Mutations in a minibinder designed against a Methanothrix Cas6 protein

The starting design was a 74-residue minibinder modelled along an exposed strand of its target, the CRISPR-associated protein Cas6 C-terminal domain-containing protein from unclassified Methanothrix.

Starting design: MLPVTPEERQLVVDIVLEYFPDPHILIDEFLLDARTPDGRRLRYRVRGAIVYEDPDGKKRLPGPNILKSIRPLN

Target: MLEKGALMVEEATSNTRSFEELLMDAGRVACPFVEFEFVSPACIQYKNTKVSEMFPHREAVFSSLLAKWNAVCPEELKMSLERDEMARYLMEEPLSYETHSAMVNTVFDKTKGHPRPILKQGFQGRCRYIFAKNAPKDVRNAVLALAGFAEYSGVGSAVARGCGAVRVKMEVVK

Computed backbone of the complex, before any changes:
């Protein structure tokens, strides 16, 4: 039994996986698509702005996952996947989605001389990311590894506050 | 499912990080059965990724998914 601040630990059990296992599993399957269910709002900010993606855009989702993967994986397992490859070899098939947006402020853009809104936005729902027939194997493997990683990392910002929780299904072709 | 305060979340994160000495681990499920000083029996289910946080070399569990429930008496 361990004590930790205001909690007395009575029992702890764990089940873990490695980044290598995700990569190996990705290389062993043939999937025509991956299906994401965004269980809580995914809030993906565009660059250094407060503007969020309103749609589960393939580049936004997988760039978020790629950044998270490369931030936490072992150095030798860092992955390269270009936004152009995401754009070229995947297609979104939204099955359902909702937006969660609020205009939180309007700021005057001194450079352009006009007001613009600041929105805090996210999306939920289900979306399939379908591989193009000509998607290279390495692109497929990277996307599948990131998809398997998504349930651990979440998608977008504020995951610690419950945003961007996902469930992912990979349909294996027999 | 019960709400988790920021302070409670940090306590759970600190416990998880003590159980895993190495970074670069994916926690598929960490079940933590705990008791509060006032006797409440709680269970936390944690999922996430462990990474070292520079510059001090401290480990962290960025953005873990933590679910909280009341544990029944045995």
């Amino acid at each position: 039994m361990l004590e930790k601040g205001a909690l007395m630990v009575e029992e702890a059990t764990s089940n873990t996986r490695s980044f290598e296992e995700l990569l190996m599993d990705a290389g062993r399957v043939a999937c025509p698509f991956v299906e994401f269910e965004f269980v809580s709002p995914a809030c993906i900010q565009y660059k250094n702005t407060k503007v969020s993606e309103m749609f589960p855009h393939r580049e936004a989702v997988f760039s978020s996952l790629l950044a998270k993967w490369n931030a936490v994986c072992p150095e030798e397992l860092k992955m390269s996947l270009e936004r152009d490859e995401m754009a070229r070899y995947l297609m979104e098939e939204p099955l359902s989605y909702e937006t969660h947006s609020a205009m939180v402020n309007t700021v005057f853009d001194k450079t352009k001389g006009h007001p613009r809104p600041i929105l805090k936005q996210g999306f939920q729902g289900r979306c399939r990311y379908i591989f193009a027939k000509n998607a290279p194997k390495d692109v497929r493997n990277a996307v599948l590894a990131l998809a398997g990683f998504a349930e651990y990392s979440g998608v977008g910002s504020a995951v610690a506050r419950g945003c961007g929780a996902v469930r992912v299904k990979m349909e294996v072709v027999k | 499912m019960l709400p988790v305060t920021p302070e409670e979340r940090q306590l759970v994160v600190d416990i998880v990080l003590e159980y895993f000495p190495d970074p670069h681990i994916l926690i598929d499920e960490f079940l933590l059965d705990a008791r509060t000083p006032d006797g409440r029996r709680l269970r936390y289910r944690v999922r996430g990724a462990i990474v070292y946080e520079d510059p001090d070399g401290k480990k962290r569990l960025p953005g873990p998914n933590i679910l909280k429930s009341i544990r029944p008496l045995n």

All structures and binding outcomes here were computed, not measured. The binder's first strand formed backbone hydrogen bonds with the target from Met8 to Arg17 and placed its own Leu26 among target Phe19, Leu22, Phe149 and Tyr152. Its first helix covered target Leu7 and Val9, while its second strand reached target Val72, Glu151 and Tyr152.

Each step mutated the working design, the best binder so far, and mutations were carried forward only where stated. Residues are the binder's unless assigned to the target.

Step 1. Leu32Trp with Arg47Asp brought a large decline in predicted affinity. Leu32 had touched target Val9, and Arg47, on the second strand, had formed a salt bridge with target Glu151. The variant could not be placed reliably, so crowding by tryptophan and repulsion between acids remained conjectures.

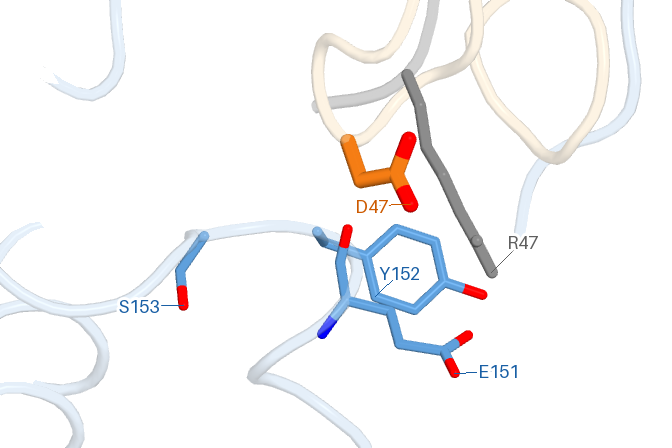
Arg47Asp overlaid on the earlier pose, with the old side chain gray, the new one orange and target Glu151, Tyr152 and Ser153 blue. Here and below, any dashes link polar atoms that lie close in one sampled model; the discussion ignores those that don't recur across predictions.

Step 2. Relative to the working design, Leu26Tyr, Phe30Leu and Pro37Ile made the predicted interaction much weaker. No dependable binding mode emerged. Tyrosine may have been too large for the hydrophobic pocket around Leu26, although the contacts of Phe30 with target Ala12 and Pro37 with target Ala6 were also at stake.

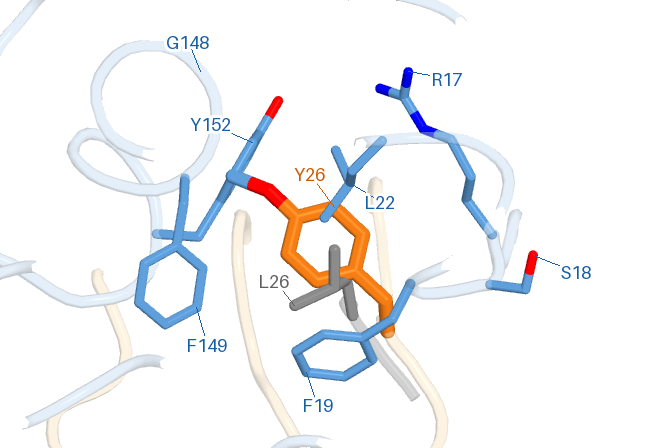
Leu26Tyr among target Phe19, Leu22, Phe149 and Tyr152.

Step 3. Taken together, Arg9Pro, Leu32Tyr and Pro37Gly appeared neutral for predicted binding. Helix position 9 lost its hydrogen bond to target Ala160, but Tyr32 reached target Ala12 as well as Val9, and loop residue Gly37 formed a backbone hydrogen bond with target Ala6. Gains and losses may have cancelled.

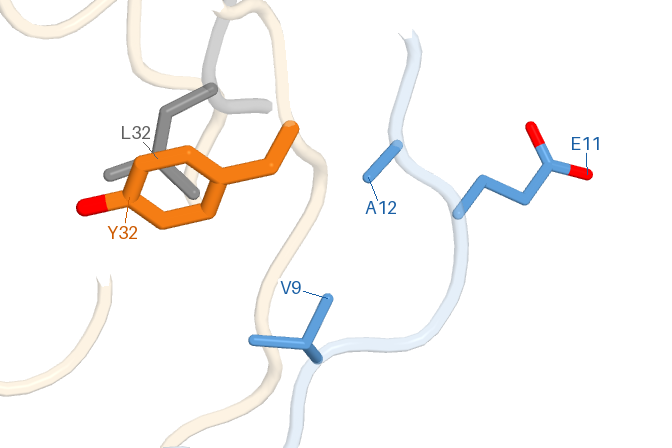
Leu32Tyr beside target Val9, Glu11 and Ala12.

Step 4. When Leu26Ala and Asp33Glu were introduced, predicted binding declined sharply, leaving no trustworthy pose. Alanine probably left the pocket at position 26 underfilled, while glutamate preserved the negative charge that Asp33 had held near target Glu11.

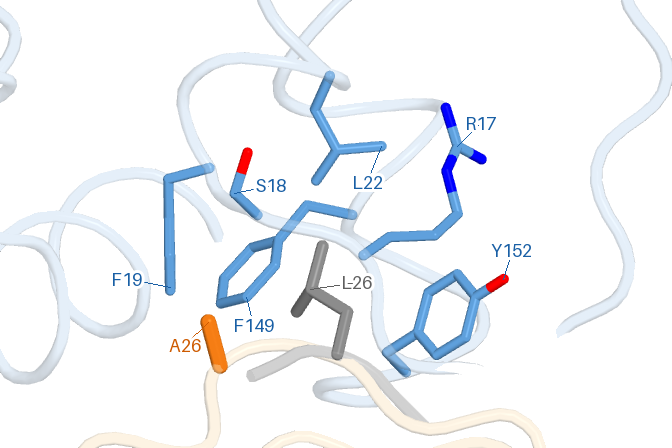
Leu26Ala among target Phe19, Leu22, Phe149 and Tyr152.

Step 5. For Leu11Phe, Glu29Gln and Arg71Ile, the predicted verdict was neutral. On the helix, Phe11 touched target Val9 in addition to Leu7, and Gln29 maintained backbone pairing with target Asn15. The extra packing may have offset the loss of the salt bridge between Arg71 and target Glu10.

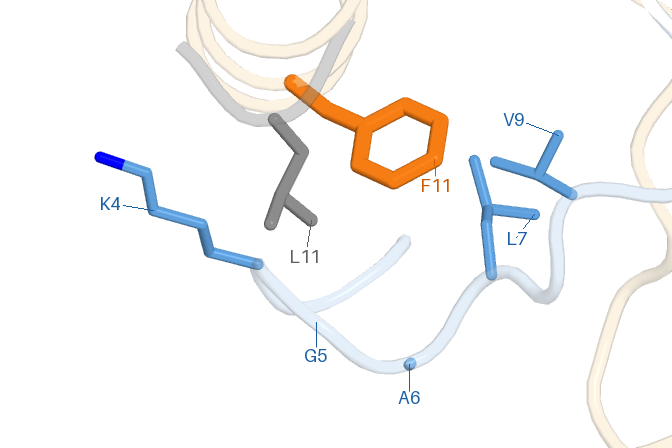
Leu11Phe near target Leu7 and Val9.

Step 6. Leu26Tyr, Ile27Ala and Ala34Ser produced a large drop in computed affinity, and the binder's placement became uncertain. Ile27 had only grazed the target, whereas Ala34 had rested on target Leu7, a poor partner for polar serine. The tyrosine shared with step 2 again suggested crowding, without isolating it.

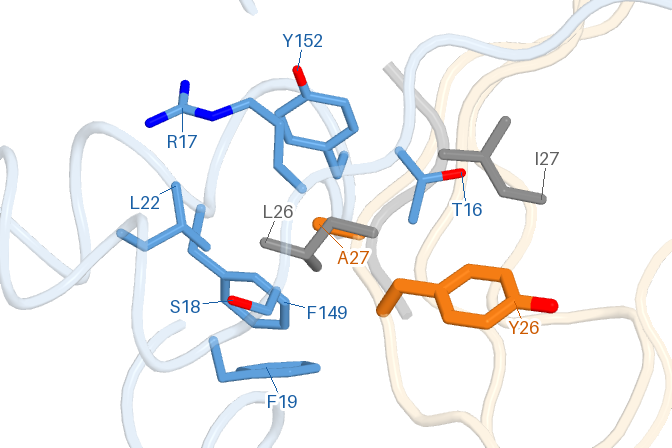
Leu26Tyr and Ile27Ala near target Thr16, Phe19, Phe149 and Tyr152.

Step 7. Compared with the working design, Leu11Gln, Tyr44Phe and Gly48Asn made the modelled interaction stronger. Gln11 added a hydrogen bond to the backbone of target Leu7, which a leucine side chain cannot make, and Phe44 stayed against that same residue. Asn48 met target Glu151, and nearby Ile50 settled onto target Val72, Phe149 and Tyr152. These gains apparently outweighed the loss of the Arg47 salt bridge, though no single mutation could be credited. All three were carried forward.

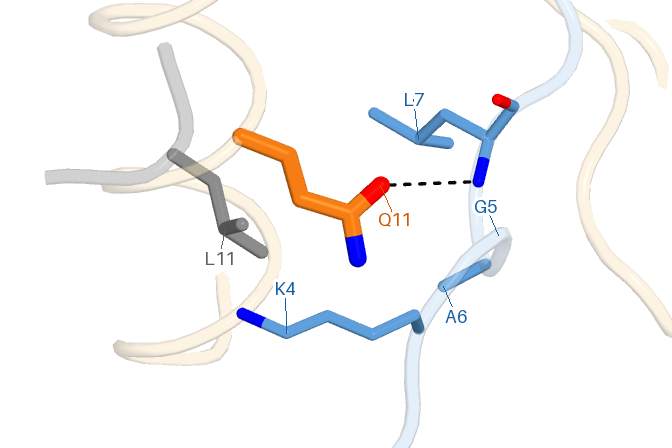
Leu11Gln beside target Lys4, Gly5, Ala6 and Leu7.

Step 8. As a set, Ile27Ala, Asn48Asp and Gly63Asp appeared to disfavor predicted binding strongly. Position 48 shifted from target Glu151 to Tyr152, perhaps through charge repulsion. In the loop, Asp63 met target Ala160 while Pro64 left target Gly154 and Ala165. Position 27 remained peripheral, but alanine may have supported the strand less well than β-branched isoleucine.

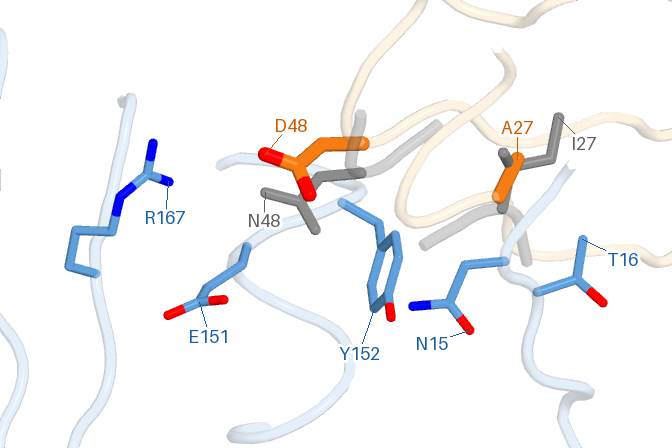
Asn48Asp and Ile27Ala near target Asn15, Thr16, Glu151 and Tyr152.

Step 9. When Ile25Gln, Ile27Ser and Asn48Leu entered the working design, modelled binding fell steeply. Ser27 gained a hydrogen bond to target Ser14, but Gln25 loosened from target Thr16 and Leu48 found no lasting partner. Leu26 lost some packing and Asp28 its backbone bond to target Asn15, suggesting that the strand pairing had frayed.

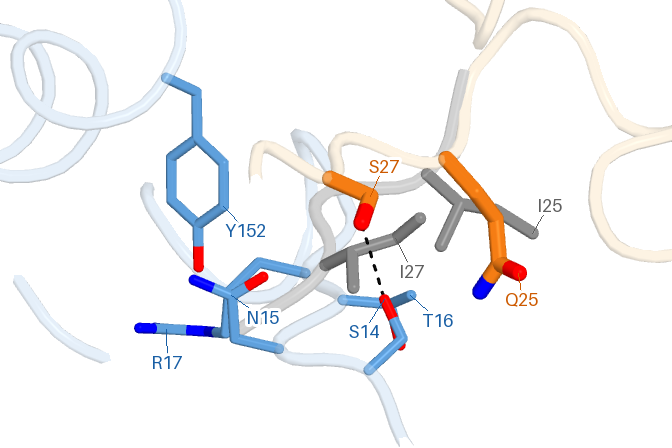
Ile27Ser and Ile25Gln along target Ser14, Asn15, Thr16 and Arg17.

Step 10. For Ile15Leu, His24Met and Tyr52Arg, the computed verdict was unfavorable. Leu15 still touched target Val9, and Arg52 target Val72. Met24, however, could not replace the hydrogen bond from the loop histidine to the backbone of target Val72, a plausible cause of the decline.

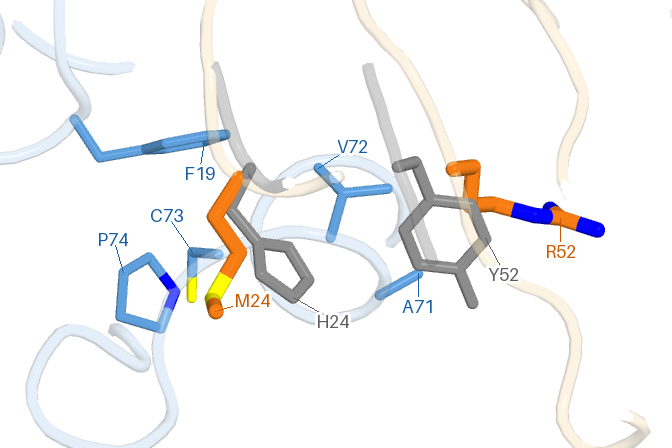
His24Met and Tyr52Arg near target Val72, Cys73 and Pro74.

Step 11. Ile25Met with Phe30Trp lowered predicted affinity. Met25 stayed on target Thr16, but Trp30 lay against target Ser14 instead of Ala12, while Leu32 moved from target Val9 to Ala12. The larger ring may have disturbed packing along the strand.

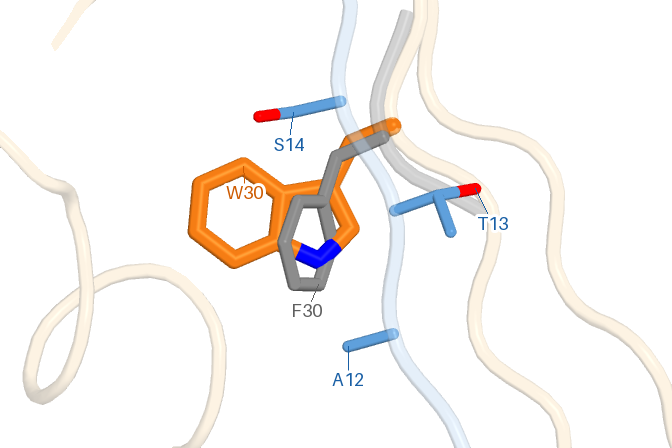
Phe30Trp beside target Ala12, Thr13 and Ser14.

Step 12. Relative to the working design, Tyr19Pro, Phe30Asp and Asn48Asp made the expected interaction far weaker, with no credible complex to inspect. Both aromatic rings had covered target Ala12. Their removal, proline in the helix, or an acid near target Glu151 could each have contributed.

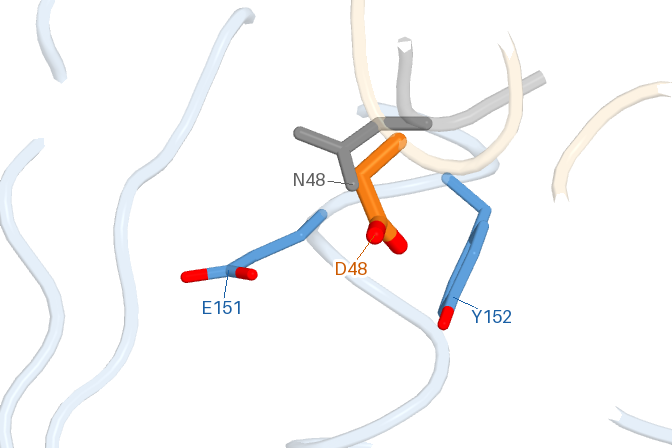
Asn48Asp overlaid on the earlier pose, beside target Glu151 and Tyr152.

Step 13. Taken as a pair, Asp28Val and Asp33Leu appeared neutral for computed binding. Val28 gave up a hydrogen bond to target Tyr152, while Leu33 removed a like charge near target Glu11. Both retained their backbone pairing, which may have mattered more than either side chain, although opposing effects could have cancelled.

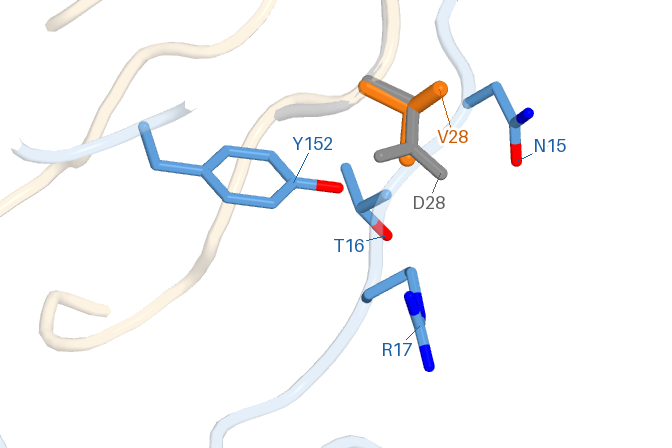
Asp28Val near target Asn15, Thr16, Arg17 and Tyr152.

Step 14. When Tyr19His and Phe20Leu were introduced, predicted binding improved. At the helix end, His19 remained on target Ala12, and Leu20 kept target Thr16 but released Ser14. Phe30 now reached that serine, and His24 touched target Phe19. The smaller side chains may have let their neighbors settle, though the contacts offered no firm explanation. Both mutations were carried forward.

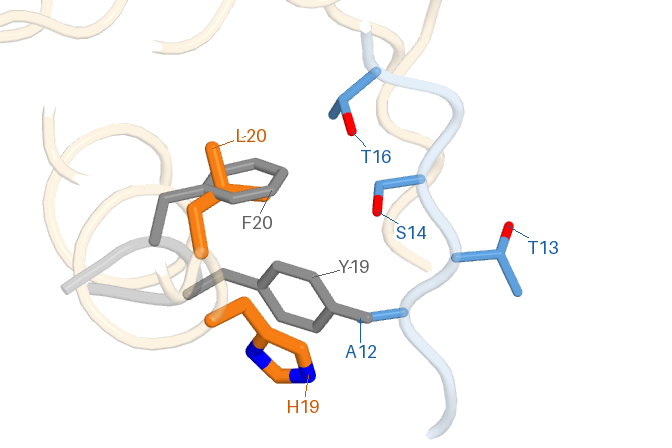
Tyr19His and Phe20Leu beside target Ala12, Ser14 and Thr16.

Step 15. For Asp28Pro and Pro37Lys, the predicted verdict was unfavorable. Pro28, lacking an amide hydrogen, lost the backbone bond to target Asn15 that valine had preserved in step 13. This probably outweighed a new backbone bond between Lys37 and target Ala6.

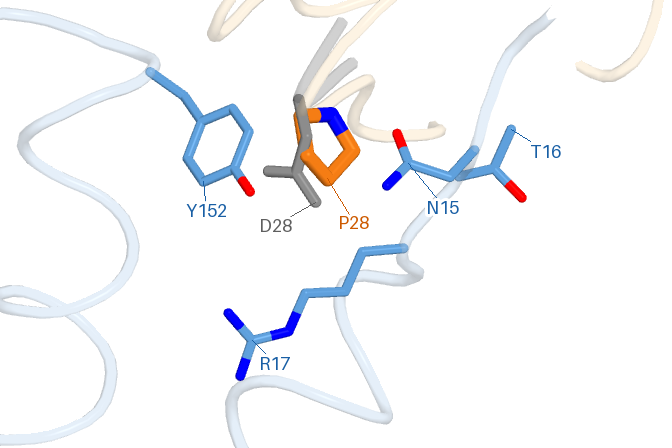
Asp28Pro near target Asn15, Thr16, Arg17 and Tyr152.

Step 16. Leu26Ile with Glu29Asp reduced modelled affinity. Both positions kept their backbone pairing, and Asp28 gained a salt bridge with target Arg17, but Ile26 no longer reached target Phe149. Branching nearer the backbone may have fitted the pocket less well.

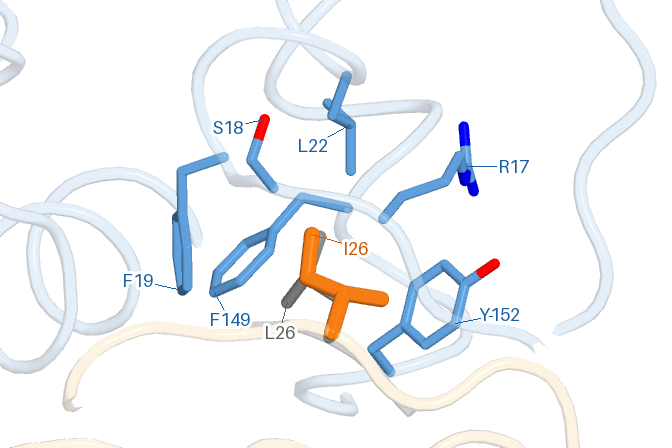
Leu26Ile among target Phe19, Leu22, Phe149 and Tyr152.

The best design came from step 14 and combined Leu11Gln, Tyr19His, Phe20Leu, Tyr44Phe and Gly48Asn. Its interface was modelled with confidence, and it was predicted to bind far better than the starting design.

Final design: MLPVTPEERQQVVDIVLEHLPDPHILIDEFLLDARTPDGRRLRFRVRNAIVYEDPDGKKRLPGPNILKSIRPLN

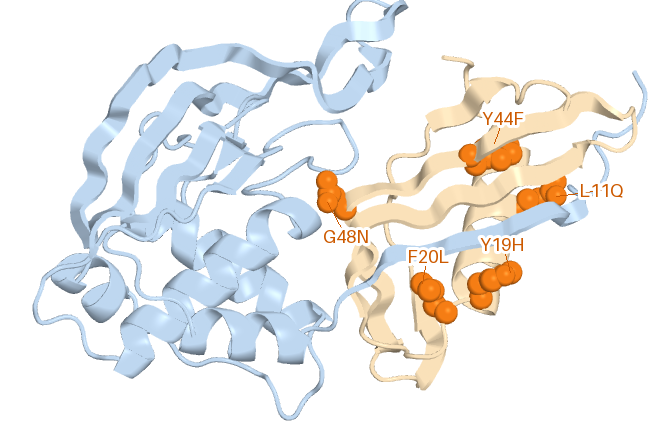
The final complex, with the target pale blue, the binder pale orange and side chains that differ from the start as orange spheres.

Overall, the predictions favored an uninterrupted binder strand paired with target Met8 to Arg17, with leucine at position 26 filling the pocket of target Phe19, Leu22, Phe149 and Tyr152. Around it they favored isoleucine at 25 and 27, phenylalanine at 30, a hydrogen-bonding histidine at 24 and hydrophobic Ile50 against target Val72, Phe149 and Tyr152. The improved combinations placed neutral amides at 11 and 48, phenylalanine at 44 and smaller side chains at 19 and 20. Positions 28 and 33 tolerated hydrophobic replacements that preserved backbone pairing.

The predictions disfavored variants that resized or reshaped Leu26, replaced Ile27 or Phe30, put proline in the paired strand, or placed aspartate at 47 or 48 near target Glu151. Because every step combined mutations, these preferences at individual positions remained inferences.